Side-chain swaps in an antibody Fv against Aurantimonas methionine aminopeptidase

A loop histidine, with a proline close by on either side, was the most distinctive residue of this site on methionine aminopeptidase from Aurantimonas. Every structure here, and every gain, loss or tie, was computed rather than measured.

Target: MTDDEAAAEERNETLIAERGERAIYRFESKKPDGIWLTMYRGQDRIRMPDGRDIEAPAHPTFASEDQAREWLDARED

Starting Fv: VH: QVQLVQSGAEVKKPGSSVKVSCKASGYTFTKYYISWVRQAPGQGLEWIGGIQPEVGYANYNAKFQGRVTITVDKSTTTAYMELSSLRSEDTAVYFCARKRMRGIPSGMDVWGQGTTVTVSS VL: DIQMTQSPSSLSASVGDRVTITCKASQSIGVNLAWYQQKPGKAPKFLIYAAGFRASGVPDRFSGSGSGTDFTLTISSLQPEDFATYFCQQLFKLPFTFGQGTKLEIK

Computed backbone of the complex, before any changes:
């Protein structure tokens, strides 16, 4: 699967919640057997000195909303 | 089509610096994070750091903080890693690899061919 | 930093064998684990992402499973081209650490 094919295998990304620089999304991902799974993704943002927000390179994936919310609520050291 | 092509082998003396290049082609350069990973002879893989090319924001493994600088040139779609104050234990093959910034697949899907850096007295 | 520990460090197997390699994280990483195959003198090849999804072009004899801290890579029927070193990597948070590797050798 190429990069474009992998991107086509996701759908219905929906913002669930935000806290500070973190957000969590629900989305669906297609397994090789053709079954769509609901999954969750964390997104961290970095504020640049010029005021722009950029996506951090770590955007973890979770199997449940509870896991994603736990990550969202965790404090960075 | 998608390629990361690295600069050639380097032989360096302790205390000097090395700068390795990684030329990307066949994809939208600014949409992928570029990581640098090294492998000492007979050893495992070690993540050095990486960079988001659109804004030039780099992240480093704390083990290398202060000795490594990762940069990009968007006009030539080339990433660079410079390692200073070289020691014999820095002898390794250095790889660049890309990682999608957002979405799947979540991993380093395309790797450069590797650049051997030998540090000897 | 998150430590990734692979087991075993090496193993010998025959063509046709079922092989299981494990990877343990020092803290929960959800499903944020990738597997790579590396042959001598070559760059690593991307095998598995998100613990259980095969990368493009990877044969279906390779499967991954696990979440949290305990992960496995299984090769259901070993082929001659599968003799290589296998690495896991966590992508949960920086630095994106690798396991020490598992060398799979012909018996």

HC and LC mark the binder's heavy and light chains, and numbering runs sequentially along each chain.

1. According to the prediction, the candidate with HC Y32R, Q52W and Y57I bound far worse than the incumbent, the starting Fv. HC Tyr57 in CDR-H2 had covered target Ile46, Met48 and Ile54, whereas isoleucine only grazed Ile46. Uncovering that hydrophobic patch may have outweighed HC Arg32's new salt bridge to target Asp3 and HC Trp52's contact with target Ile54.

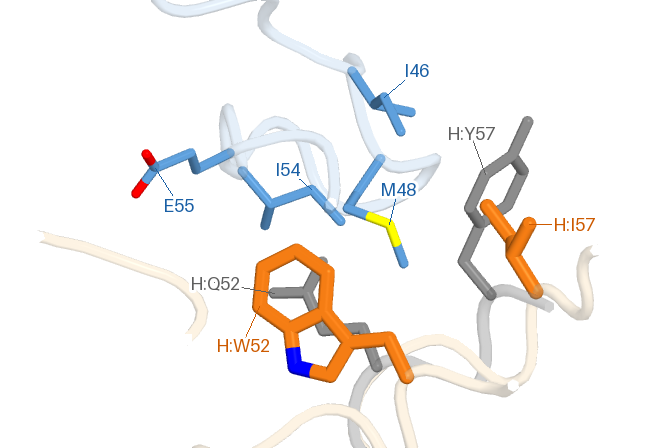
HC Y57I and Q52W, old side chains gray and new ones orange, with target Ile46, Met48, Ile54 and Glu55 in blue. In every panel, a dashed line is a polar contact in that particular model; the discussion ignores those that don't recur across predictions.

2. The predicted effect of HC Y33P, K99L and R102N on affinity was severely detrimental. HC Tyr33 had rested against target Pro57 while HC Lys99 hydrogen-bonded to its backbone, and neither replacement held a contact. HC Asn102 lay against target Ala7, giving up arginine's salt bridges to target Glu13 and Glu55. Any of these losses could have mattered.

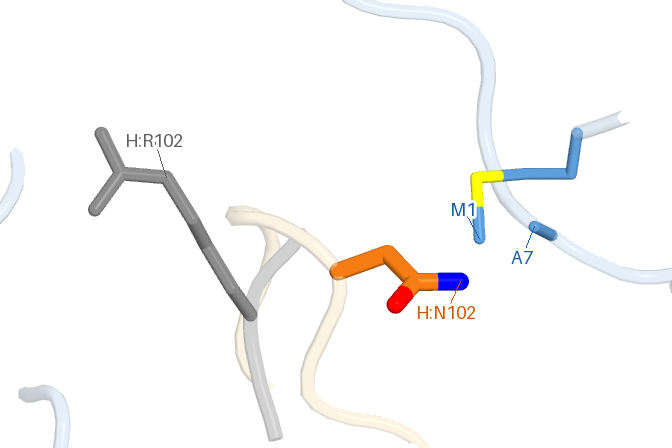
HC R102N near target Met1 and Ala7, with the old binder overlaid on the new pose.

3. With HC Y33R, HC I104G and LC L94Y, computed affinity came out behind the incumbent's. HC Arg33 and LC Tyr94 still met target Pro57, but HC Lys99 lost its hydrogen bond there. HC Gly104 kept the backbone bond to target Glu10 but had no side chain to pack with, another possible cost.

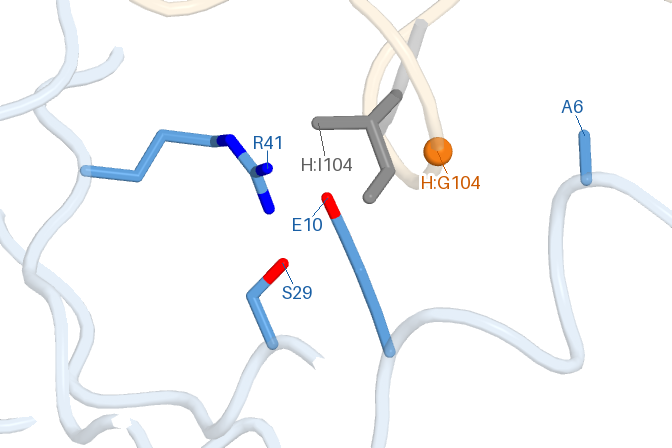
HC I104G with target Ala6, Glu10, Ser29 and Arg41.

4. With HC I104L included, the binder was expected to outbind the incumbent. This CDR-H3 residue kept its backbone bond to target Glu10, shifted its packing from Glu10 to Phe27, and added a main-chain hydrogen bond with target Ala8. Leucine branches farther from the backbone than isoleucine, which perhaps helped it reach the aromatic ring. The swap was carried forward.

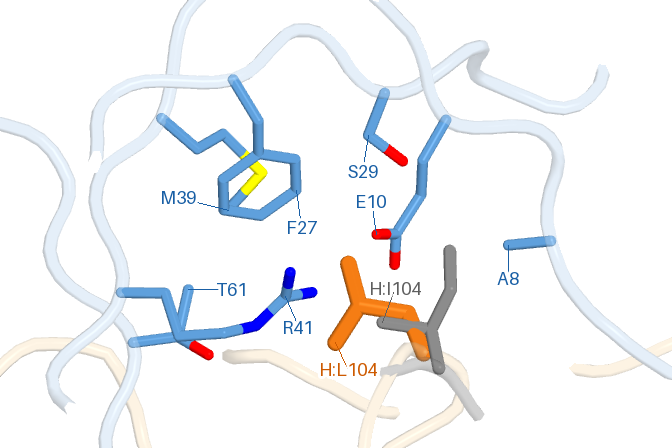
HC I104L among target residues including Ala8, Glu10 and Phe27.

5. Following HC R100P, HC S106D and LC V31I, predicted binding was stronger. HC Pro100 traded arginine's contact with target Ala7 for a backbone hydrogen bond to target His59. HC Asp106 settled against that histidine, where serine had lacked a steady partner, and HC Lys99 bonded to it as HC Met101 let go. LC Ile31 retained target Thr61 but lost Phe62. A closer fit around the histidine seemed a likely explanation, though no swap was isolated. All three were kept.

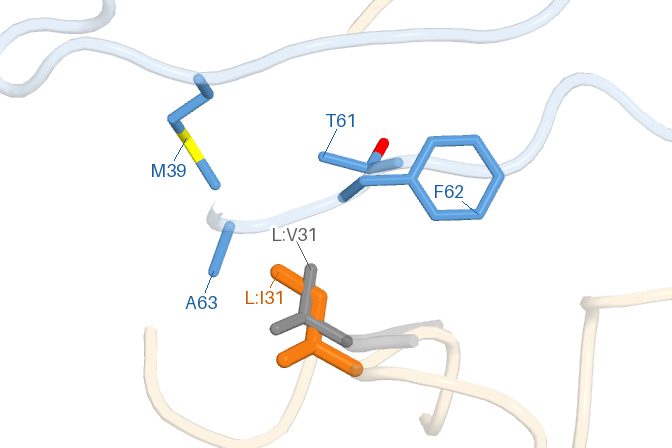
LC V31I with target Met39, Thr61, Phe62 and Ala63.

6. According to the prediction, the candidate with HC G103K, LC F53T and LC K93R bound much like the incumbent, which stayed. LC Thr53 exchanged phenylalanine's packing on target Leu37 and Met39 for a hydrogen bond to target Lys31. HC Lys103 and LC Arg93 only skimmed the surface, while HC Arg102 gained contacts with target Tyr25, Gln43 and His59. Gains and losses may have cancelled.

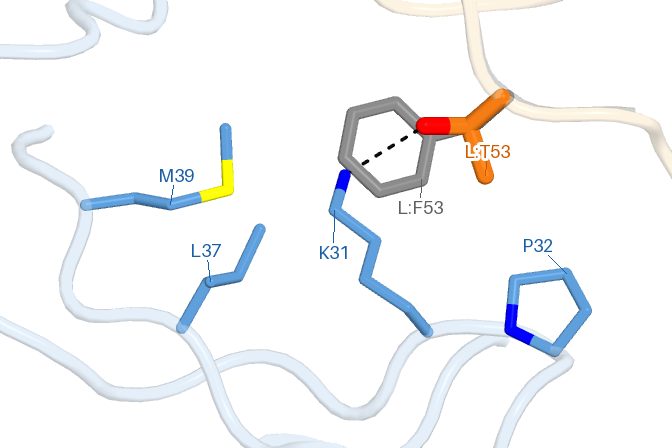
LC F53T with target Lys31, Pro32, Leu37 and Met39.

7. The modelled effect of HC Y32H, HC D106L and LC F53Y on affinity was detrimental. HC Leu106 merely brushed target His59, where aspartate had sat firmly, and HC Leu104 lost its bond to target Ala8. These looked the likelier costs, since HC Tyr32 had little contact to lose and LC Tyr53 kept target Leu37 while trading Met39 for Lys31.

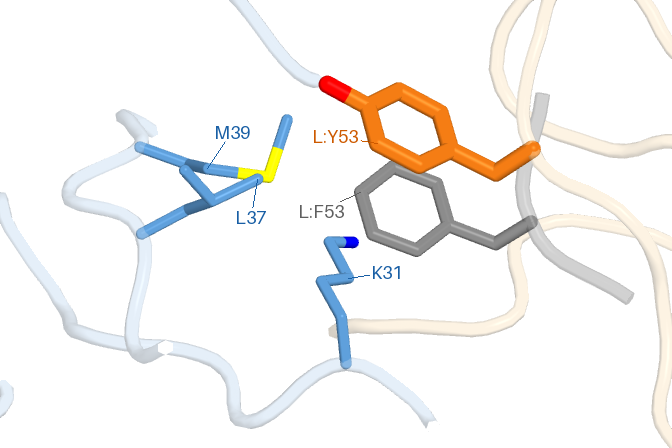
LC F53Y beside target Lys31, Leu37 and Met39.

8. With HC V55Y, R102Q and D109K, predicted affinity fell behind the incumbent's. Neutral HC Gln102 made a backbone bond to target His59 but lost arginine's salt bridge to Glu13 and hydrogen bond to Gln43. HC Tyr55 lost valine's contact with target Met48. HC Lys109 newly reached target Glu5, apparently too little to compensate.

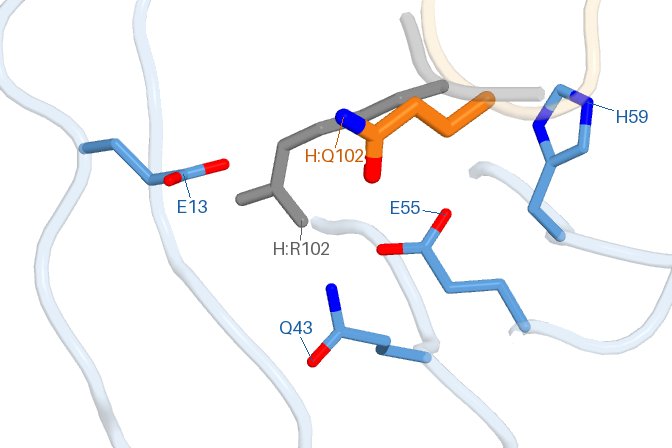
HC R102Q with target Glu13, Gln43, Glu55 and His59.

9. As long as it carried HC D106Y, the binder was expected to underperform the incumbent by a wide margin. Tyrosine left target His59 to lie against Ala6 and Ala7, bonding to the Ala6 backbone, and HC Lys99 also lost its bond to the histidine. The large ring probably could not fit where aspartate had.

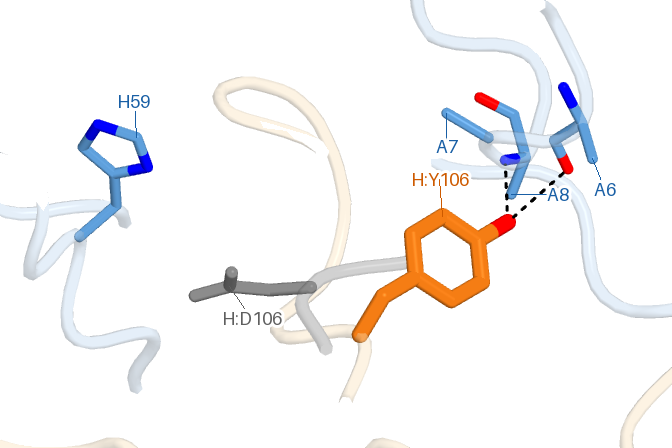
HC D106Y with target Ala6, Ala7, Ala8 and His59.

10. Following HC Y33F, modelled binding was about as strong as before, and the incumbent stayed. Either ring at this CDR-H1 position rested on target Pro57, suggesting that the hydroxyl added little.

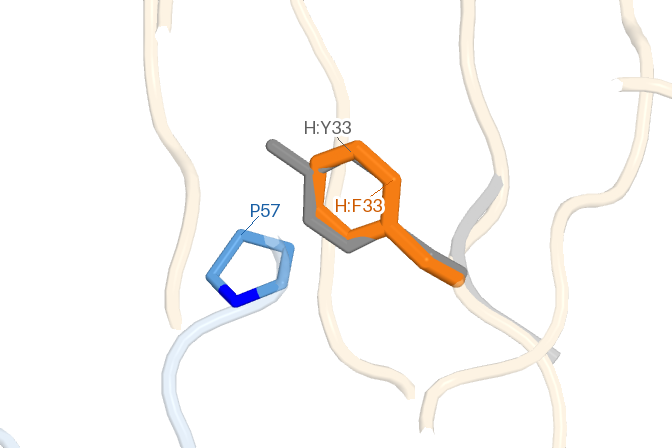
HC Y33F beside target Pro57.

11. According to the prediction, the HC K31N candidate bound about as well as the incumbent, which was retained. Lysine had no lasting contact and asparagine only grazed target Met1, as might be expected at the rim of an interface.

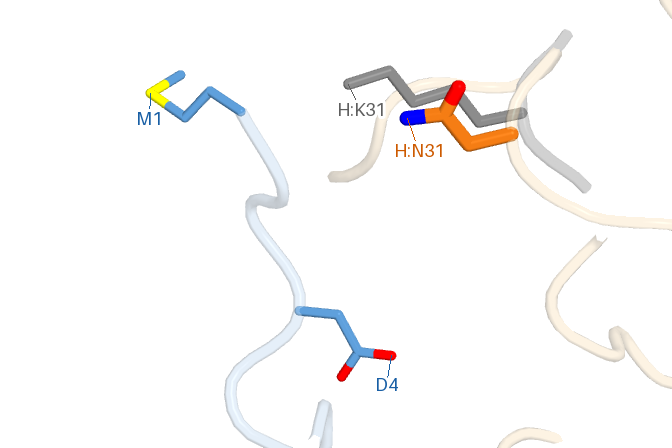
HC K31N with target Met1 and Asp4.

12. From HC M101Y, no real effect on affinity was expected, and it was not kept. Both side chains lay against target Glu55. Tyrosine added a hydrogen bond to that residue's backbone while HC Gln52 lost its own, perhaps an even exchange.

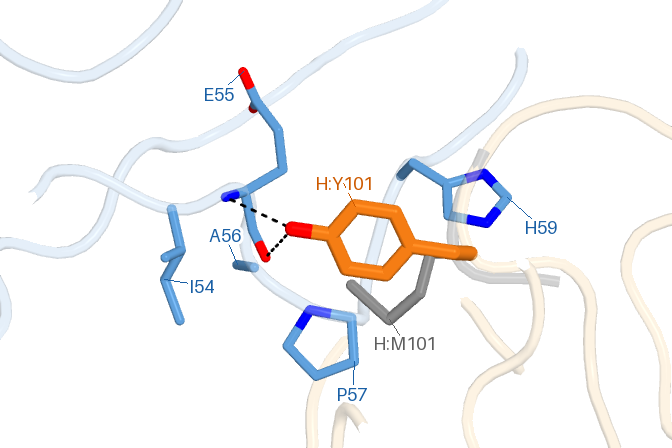
HC M101Y with target Ile54 through Pro57, and His59.

13. With HC V55T, Y57A and K99R, computed affinity trailed the incumbent's. HC Arg99 preserved lysine's hydrogen bonds, although HC Pro100 lost its bond to target His59. HC Thr55 replaced valine's packing with a backbone bond to target Arg52, and HC Ala57 reached only target Met48. As in the first candidate, reduced hydrophobic cover by CDR-H2 was a plausible cause.

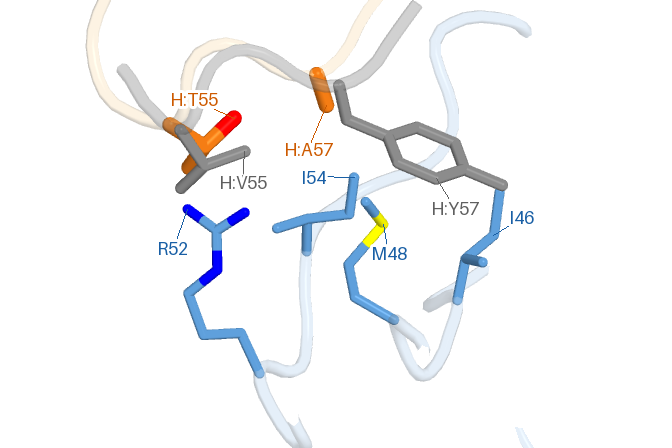
HC V55T and Y57A with target Ile46, Met48, Arg52 and Ile54.

14. With HC Y27F included, the binder was predicted to track the incumbent closely, so tyrosine stayed. A glancing contact with target Asp3 became an equally faint one with Asp4.

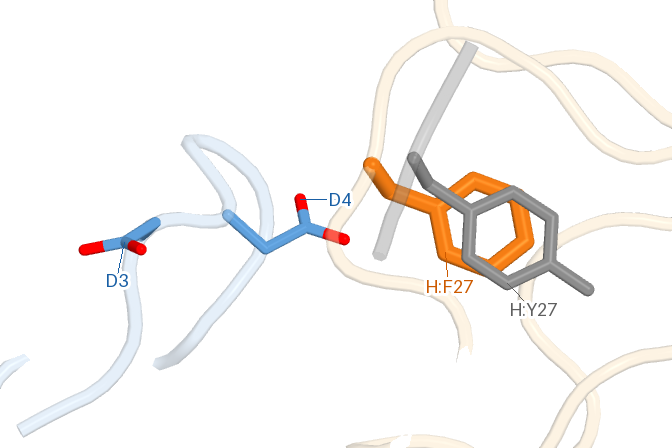
HC Y27F near target Asp3 and Asp4.

15. Following LC R54K, predicted binding was essentially unchanged, and the swap was dropped. This CDR-L2 arginine had scarcely reached target Pro32, and lysine kept the charge without any steady contact.

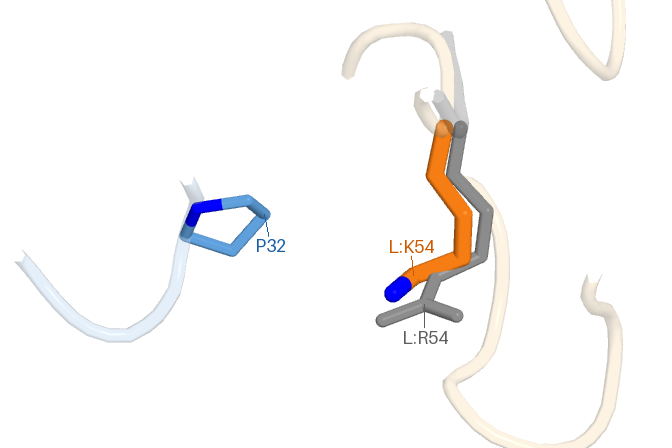
LC R54K near target Pro32.

16. According to the prediction, the candidate with HC K99Y, HC R102H and LC F92L bound worse than the incumbent. HC Tyr99 leaned on target His59 but lost lysine's hydrogen bonds to it and to Pro57. HC His102 offered target Glu13 a hydrogen bond in place of a salt bridge. LC Leu92 kept target Pro60 but lost the aromatic Phe62 and Trp71. Each swap gave something up, so none could be singled out.

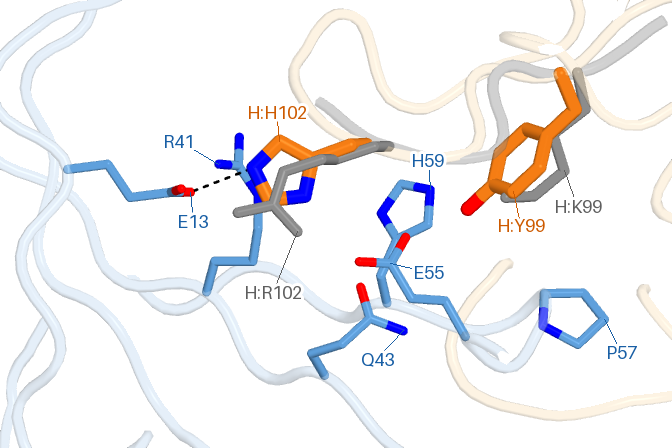
HC R102H and K99Y with target residues including Glu13, Gln43, Pro57 and His59.

17. The computed effect of LC F96A on affinity was strongly detrimental. This CDR-L3 phenylalanine had pressed against target Pro57 and Ala58, and alanine held neither. As a lone swap, it pointed to the ring as an important support for that loop.

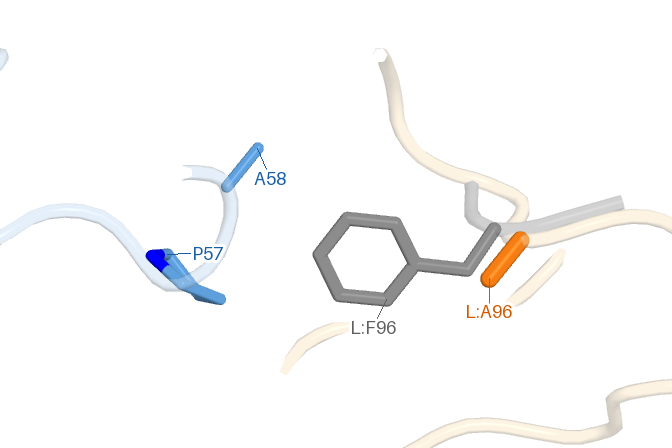
LC F96A with target Pro57 and Ala58.

18. With HC Q52I, HC G103K and LC G30A, predicted affinity came out ahead of the incumbent's, and all three were kept. The two former glycines gained packing, HC Lys103 on target Ala7 and LC Ala30 on target Phe62. HC Arg102 added hydrogen bonds to target Tyr25 and, through its backbone, His59. HC Ile52 lost glutamine's packing on target Ile54 and bond to Glu55, so its own contacts did not explain the gain. HC G103K had also appeared in a tied candidate, leaving the credit unresolved.

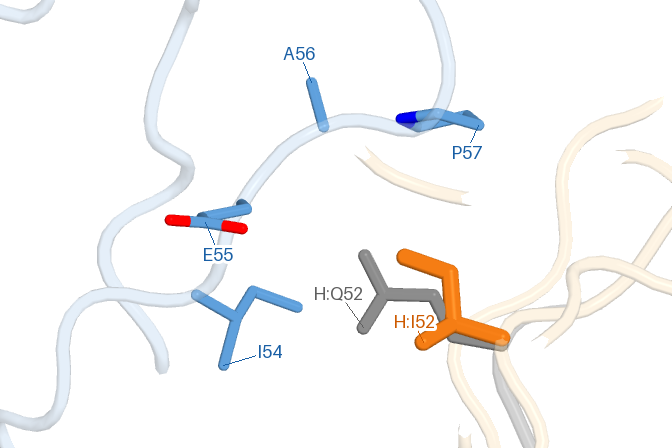
HC Q52I with target Ile54, Glu55, Ala56 and Pro57.

That candidate was the best overall, predicted to bind far better than the starting Fv. It carried HC Q52I, R100P, G103K, I104L and S106D, with LC G30A and V31I.

Final Fv: VH: QVQLVQSGAEVKKPGSSVKVSCKASGYTFTKYYISWVRQAPGQGLEWIGGIIPEVGYANYNAKFQGRVTITVDKSTTTAYMELSSLRSEDTAVYFCARKPMRKLPDGMDVWGQGTTVTVSS VL: DIQMTQSPSSLSASVGDRVTITCKASQSIAINLAWYQQKPGKAPKFLIYAAGFRASGVPDRFSGSGSGTDFTLTISSLQPEDFATYFCQQLFKLPFTFGQGTKLEIK

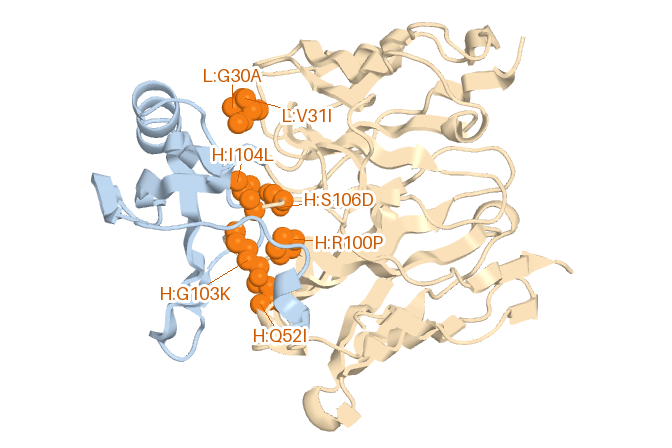
The final complex, target pale blue and binder pale orange, with side chains that differ from the start as orange spheres.

The predictions favored a binder that enclosed the target loop from Pro57 to Phe62. Around target His59, that meant a hydrogen-bond donor at HC 99, the backbone of HC Pro100 and a compact polar residue, aspartate, at HC 106. Aromatic rings at HC 33, LC 92 and LC 96 covered the flanking prolines. Beyond the loop, they favored HC Leu104 against target Phe27, positively charged HC Arg102 by target Glu13 and Glu55, and HC Val55 and Tyr57 over the hydrophobic patch around target Ile54.

The clearest things to avoid, each shown by a lone swap, were a bulky ring at HC 106 and cutting LC Phe96 down to alanine. Replacing HC Arg102 or shrinking HC Tyr57 always accompanied weaker predicted binding, though only in combined swaps. Mild changes at the rim, at HC 27, HC 31 and LC 54, made little predicted difference.